The target is the YchJ-like middle NTF2-like domain-containing protein from Sphingobacterium.

Target sequence: MIKANDACPCCSGSAFSECCQLIHLSPAKAQTAEALMRARYSAFATADIDFLYNTYHPTTKRFQNKNSIRQWAMENKWMQLVILKSTIHTVEFEAHYLDANMEVQVHHEKSTFKKQGELWYYVDGH

Starting binder sequence: DHLDEPKFIRIFDDAMDEMLEAARQAGASDKQIAAMERKLARKRKKFIRQFKRLVRKKDRKIAAQQ

Modelled complex:
């Protein structure tokens, strides 16, 4: 269980309470696509399924299933986030995790984000 | 960006303990548990090697930049 004073799971170097937890409590505090990406990674690591579901952009949210998101978040042990490149609307990253078979996996993704109103949303990735 | 080996080993060991306990609660025999433990011990060694390789790669990048 990640505690407030622990290093943030997103690997920013800040404490969780001073980093992604602020965004989990108030999504508008994510001021960039990268900030939202880090908060979403931390939400996987802390199993904050509502944050994950509610930060999908409306165009892709309808294809998502909370139970599937929960299963993915909870069956894996999230170890490290490495940001490779950030632009205004994209973040390319690696997520390192221990899978259900106790094997280390690296998920590579270039994620697309949009800002709508005051909030950033995750659109999709490949 | 600092890799913390004790933290990652705790993640593996906690996951291993959860898997073994779930198997016991599902009725796994002592023989089945021992077989699982041997398999997980091999995966633990692989996990530690992968972590050490990652640390060495990062150290080379830092040295090359200085």
């Amino acid at each position: 269980m990640i505690k407030a004073n622990d290093a943030c799971p997103c690997c920013s170097g800040s404490a969780f309470s001073e980093c992604c937890q602020l965004i989990h409590l108030s999504p508008a505090k994510a001021q960039t696509a990268e900030a939202l990406m880090r908060a979403r990674y931390s939400a996987f690591a802390t199993a904050d399924i509502d944050f994950l579901y509610n930060t999908y952009h409306p165009t892709t949210k309808r294809f998502q299933n909370k139970n599937s998101i929960r299963q993915w978040a909870m069956e894996n042990k999230w170890m490290q986030l490495v940001i490779l490149k950030s632009t205004i609307h994209t973040v390319e990253f690696e997520a390192h995790y221990l899978d259900a078979n106790m094997e280390v996996q690296v998920h590579h993704e270039k994620s697309t984000f949009k800002k709508q109103g005051e909030l950033w949303y995750y659109v999709d990735g490949h | 960006d600092h890799l913390d080996e004790p933290k990652f080993i705790r993640i593996f060991d906690d996951a291993m303990d959860e898997m073994l306990e779930a198997a016991r609660q599902a009725g796994a025999s002592d023989k089945q548990i021992a077989a699982m433990e041997r398999k997980l011990a091999r995966k633990r060694k692989k996990f530690i090697r992968q972590f050490k390789r990652l640390v060495r790669k990062k150290d080379r990048k830092i040295a090359a930049q200085q």

All structures and effects on binding here are computed, and none has been measured.

## Mutant 1

Binder F12, in helix 1, rests against target L98 and M102, and binder L40 reaches that same methionine from helix 2. What happens with F12→L and L40→Y?

Prediction: The mutant is a far poorer predicted binder, with no reliable placement on the target. Leucine may underfill its site, or tyrosine may crowd it. The start remains the parent sequence, the best design so far.

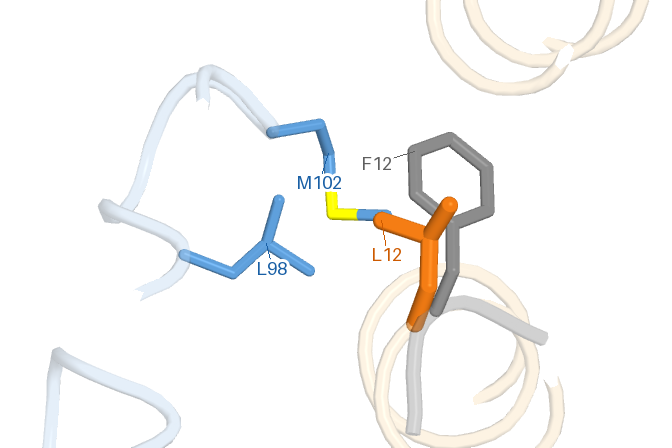
F12→L on the parent's pose near target L98 and M102, with the old side chain gray, the new one orange and target residues blue. These views use one predicted model apiece and draw its polar contacts as dashes; the discussion ignores those that don't recur across predictions.

## Mutant 2

Binder F51, in helix 2, has no lasting contact with the target. Does F51→V matter?

Prediction: The swap is computed to be highly favorable and enters the parent sequence. Valine only grazes target M79, so contacts do not explain the gain. Perhaps losing the ring lets the helices settle better.

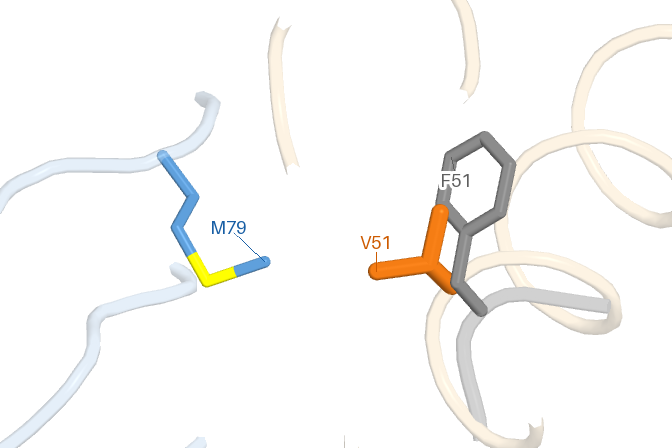
F51→V beside target M79.

## Mutant 3

Binder F12 still lies against target L98 and M102. What does F12→D do alone?

Prediction: It ranks far lower, and no dependable bound structure emerges. A charged carboxylate is probably costly to bury against these nonpolar side chains.

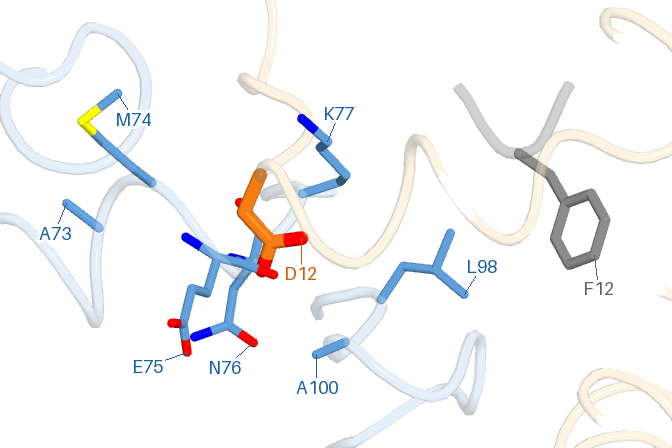
F12→D on the parent's pose, near target K77, L98 and A100.

## Mutant 4

Binder F8 touches target M79, while binder K43 hydrogen-bonds to the backbone of target N101 and forms a salt bridge with target E103. How do F8→V and K43→T fare?

Prediction: They come out about level and are not kept. Valine skims target M79 and Q80, while threonine bonds to the target's M102 backbone and touches E103. The binder shifts, losing some packing on target L98 and M102, but its first two residues reach target R38, C11 and G13, which may compensate.

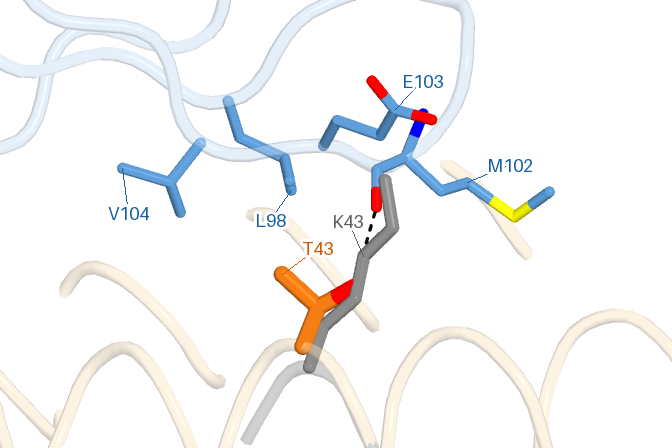
K43→T near target M102 and E103, with the parent overlaid on the new pose.

## Mutant 5

Binder M19, in helix 1, leans on target M102. What follows from M19→R?

Prediction: Little change in binding is expected, and the parent sequence stands. Arginine keeps that contact and hydrogen-bonds to the backbone of target A100, a bond that may merely replace one to water.

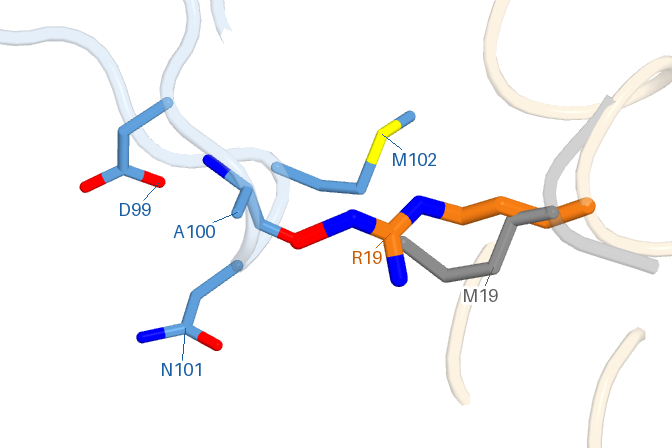
M19→R beside target A100 and M102.

## Mutant 6

Binder F8 meets target M79, and binder Q50, in helix 2, meets target V104. Where do F8→Y and Q50→W rank?

Prediction: They rank lower than the parent sequence. Tyrosine adds a hydrogen bond to the backbone of target M79, and tryptophan spreads across target M79, H96 and V104. These added contacts leave the decline unexplained, though the extra bulk may fit awkwardly.

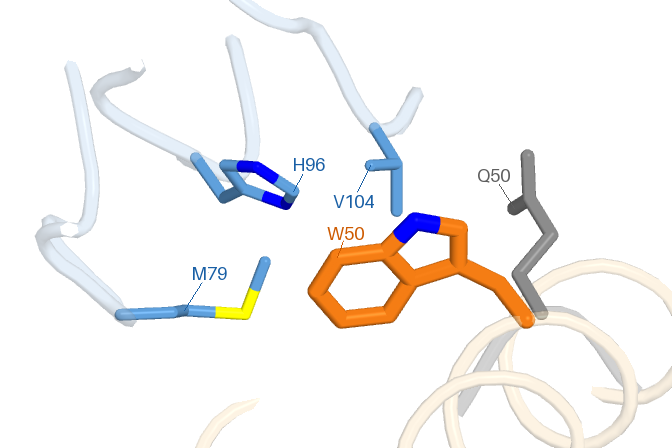
Q50→W with target M79, H96 and V104.

## Mutant 7

Binder D1, in the opening loop, brushes target A7. Binder F12 covers target L98 and M102, and binder Q50 touches target V104. What of D1→L, F12→A and Q50→M together?

Prediction: This mutant falls far behind in the prediction and cannot be placed with confidence. Given mutant 3, losing the F12 ring is the likeliest cause, although the other swaps may contribute.

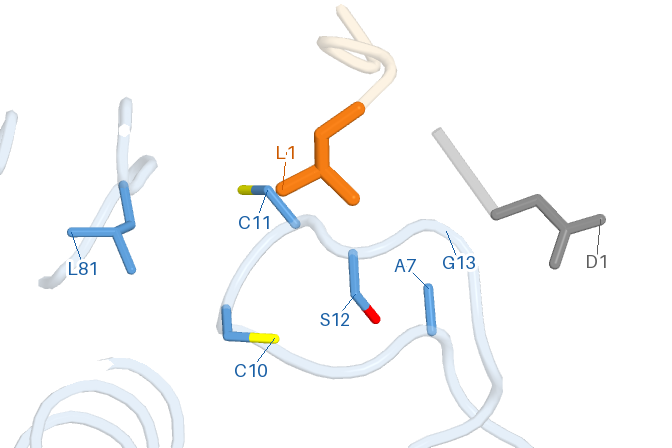
D1→L on the parent's pose, near target A7, C11 and G13.

## Mutant 8

Binder D1 only just reaches target A7. Does reversing its charge with D1→R make a difference?

Prediction: The ranking hardly moves, so aspartate stays. Arginine finds no steady partner, suggesting that charge matters little at this tip.

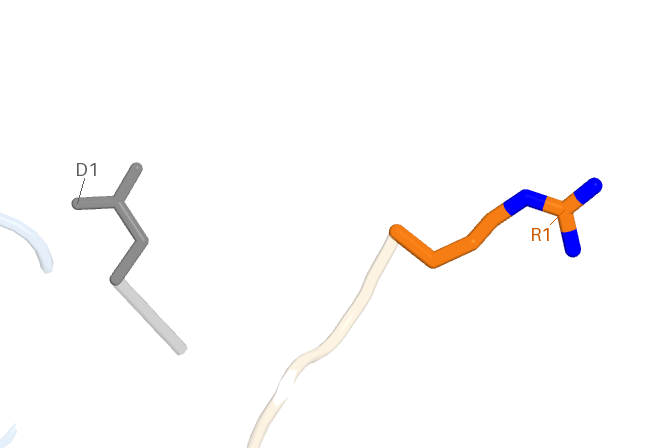
D1→R, with the parent overlaid on the new pose.

## Mutant 9

Binder D1 again grazes target A7, and binder F8 sits on target M79. How about D1→Q with F8→L?

Prediction: The pair is expected to help, and both swaps join the parent sequence. Glutamine lies against target C11 and G13 and hydrogen-bonds to the latter's backbone. Leucine holds on to target M79, and binder I11 gains target K77. The glutamine contacts may explain the improvement, but neither swap is tested alone.

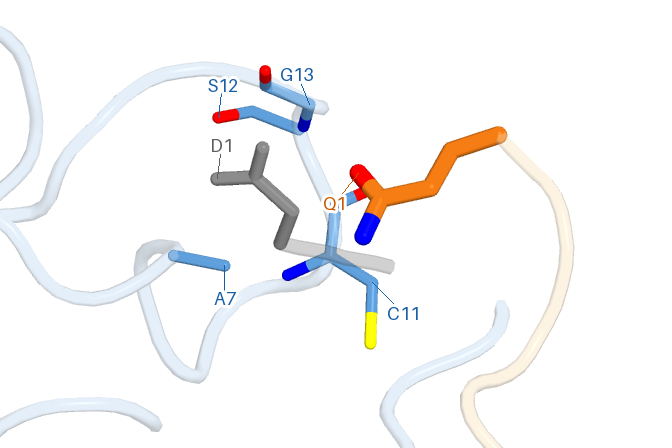
D1→Q near target C11 and G13, with the parent overlaid on the new pose.

## Mutant 10

Binder L3 touches target Q80, binder L8 touches target M79, and binder F47, in helix 2, spans target M79, L98 and V104. What comes of L3→F, L8→F and F47→V?

Prediction: The combination is computed to be unfavorable. Both new rings reach target Q80 and H96, but valine retains only target V104, and binder K46 loses its salt bridge to target E103. Loosening helix 2 plausibly outweighs what the rings add.

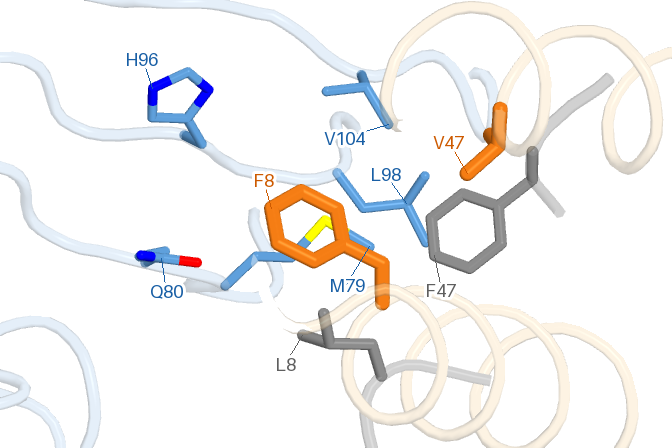
L8→F and F47→V with target M79, Q80, H96, L98 and V104.

## Mutant 11

Binder L8 contacts target M79, binder Q50 contacts target V104, and binder K58, in helix 2, skims target Q80. How do L8→F, Q50→K and K58→N compare with the parent sequence?

Prediction: They come out ahead in the prediction, and all three are carried forward. The ring nestles against target M79, Q80 and H96, lysine keeps target V104, and asparagine brushes target V82.

The binder shifts: its Q1 leaves target C11 and G13, its L3 moves to target H96, and its H2 and D4 make backbone hydrogen bonds to target Q80. This reseated loop may underlie the gain, though no single swap can be credited.

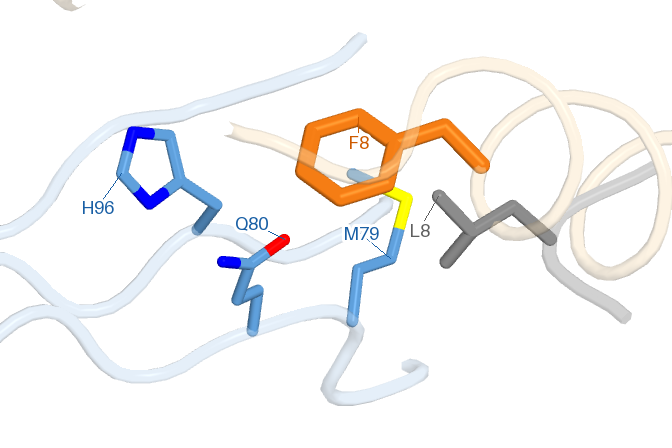
L8→F with target M79, Q80 and H96.

## Mutant 12

Binder M19 continues to touch target M102. What does M19→K bring?

Prediction: Predicted binding is about the same, and methionine stays. Like arginine, lysine preserves the contact and bonds to the backbone of target A100. A long carbon stem seems sufficient here.

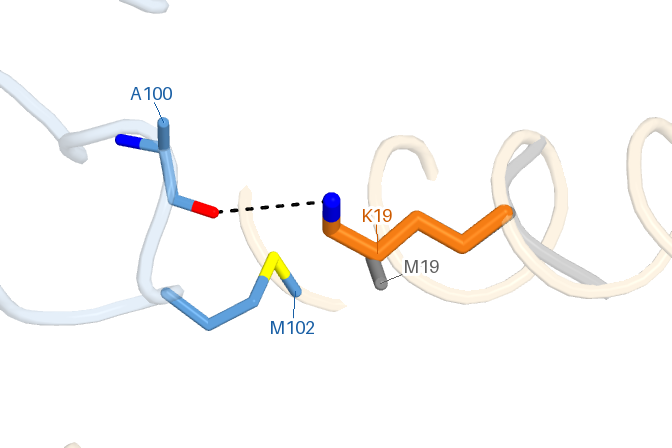
M19→K beside target A100 and M102.

## Mutant 13

Binder K43, in helix 2, hydrogen-bonds to the backbone of target loop residue N101. What is the effect of K43→S?

Prediction: The swap is computed to be roughly neutral and is not adopted. Serine makes no lasting contact, but binder K46 forms a salt bridge with target E103, possibly offsetting the loss.

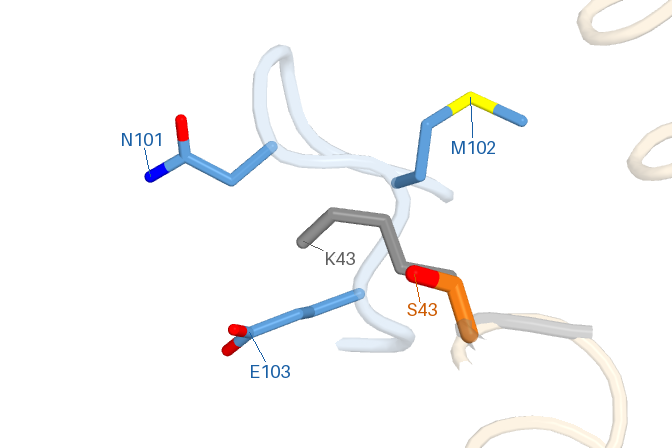
K43→S near target N101, M102 and E103.

## Mutant 14

Binder D4 makes a backbone hydrogen bond to target Q80, and binder K61, late in helix 2, pairs with the charge of target E94. Where do D4→Y and K61→N lead?

Prediction: They are expected to hurt badly. Tyrosine has no stable partner, and asparagine trades the salt bridge for contact with target V82. Binder H2, L3 and K7 also release target Q80, H96 and M79, respectively. The dislodged loop, the lost charge pair or both could be responsible.

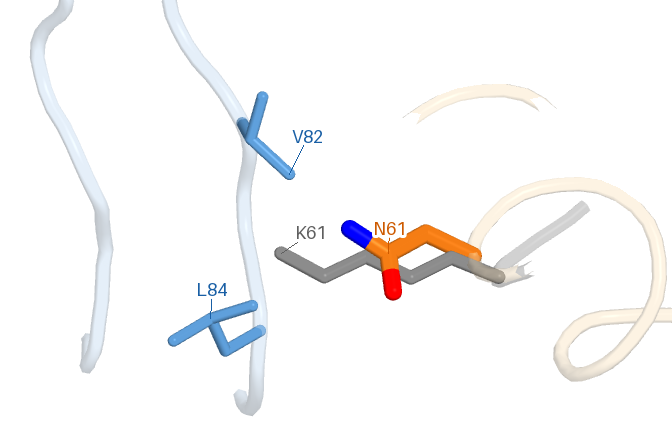
K61→N near target V82 and L84, with the parent overlaid on the new pose.

## Mutant 15

Binder L3, in the opening loop, lies on target H96. How does L3→S fare?

Prediction: The result is a poorer predicted binder. Serine finds no steady contact, the loop's backbone bonds to target Q80 disappear, and binder F8 leaves target H96. Leucine's nonpolar bulk probably holds the loop in place.

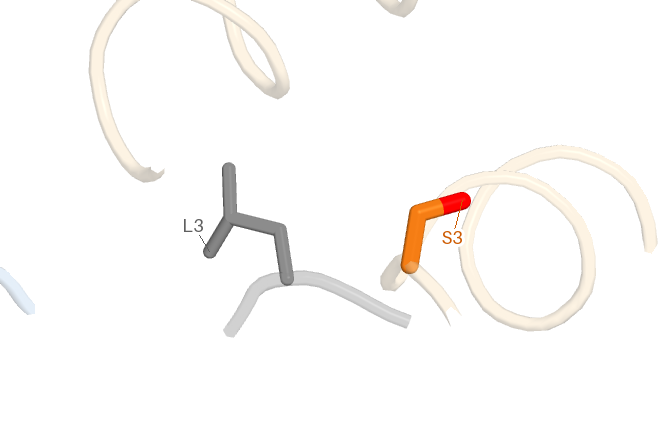
L3→S, with the parent overlaid on the new pose.

## Mutant 16

Binder I11 touches target K77 and M79, binder A15 touches target K77 and M102, and binder K46 grazes target E103. What happens with I11→L, A15→F and K46→R?

Prediction: The trio ranks lower. Phenylalanine keeps alanine's partners, but leucine loses target K77, arginine has no lasting contact, and binder F47 comes off target M79. The new ring may wedge the surfaces apart, though its effect is not isolated.

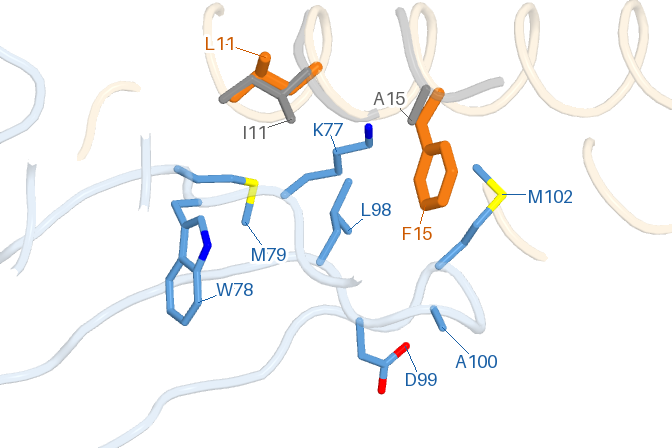
A15→F and I11→L near target K77, M79 and M102.

## Mutant 17

Binder I11 rests on target K77 and M79, and binder F12 on target L98 and M102. What do I11→E and F12→V do?

Prediction: The pair is computed to be strongly unfavorable, with no trustworthy pose. Valine is probably too small to replace the ring, and glutamate may sit badly against target M79.

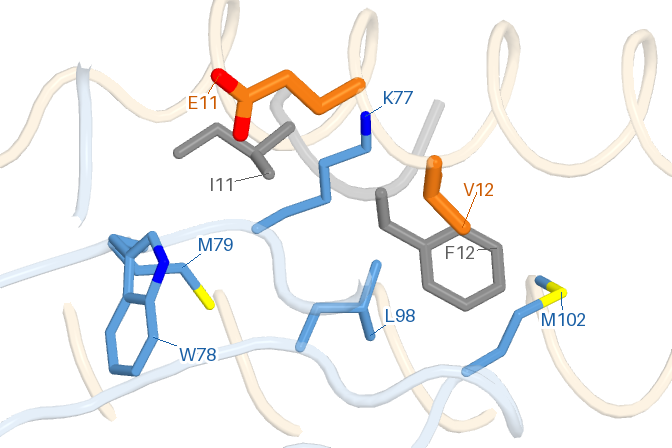
I11→E and F12→V on the parent's pose, near target K77, M79, L98 and M102.

## What the target wants

The best design is mutant 11, which ranks far higher than the start and differs from it by D1→Q, Q50→K, F51→V and K58→N.

Final binder sequence: QHLDEPKFIRIFDDAMDEMLEAARQAGASDKQIAAMERKLARKRKKFIRKVKRLVRKNDRKIAAQQ

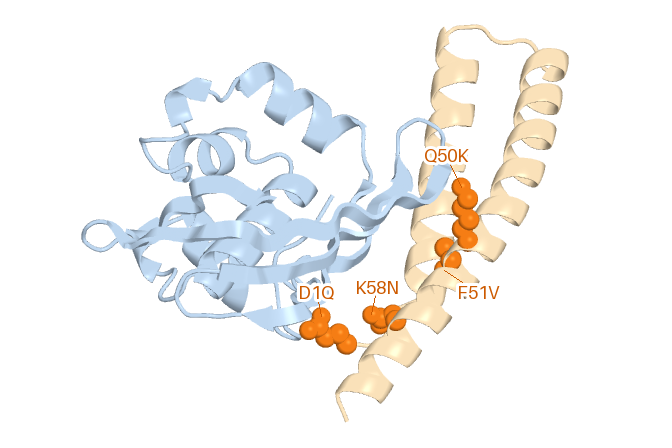
The final complex, with the target pale blue, the binder pale orange and side chains that differ from the start as orange spheres.

The predictions favor nonpolar cover for target strand residues M79, L98, M102 and V104, centered on binder F12 and F47 and supported by binder F8, I11 and a small A15. Every mutant lacking F12 falls far behind, whereas the evidence for positions 11, 15 and 47 comes only from combined swaps. At binder position 51, valine is much preferred to phenylalanine.

Around this core, the predictions favor leucine at binder position 3 against target H96, loop backbone bonds to target Q80, and possibly the salt bridge from binder K61 to target E94. Binder position 19 tolerates long, positively charged side chains, and position 43 tolerates small polar ones. They argue against shrinking or charging the core, unseating the opening loop, or adding bulk simply to gain contacts.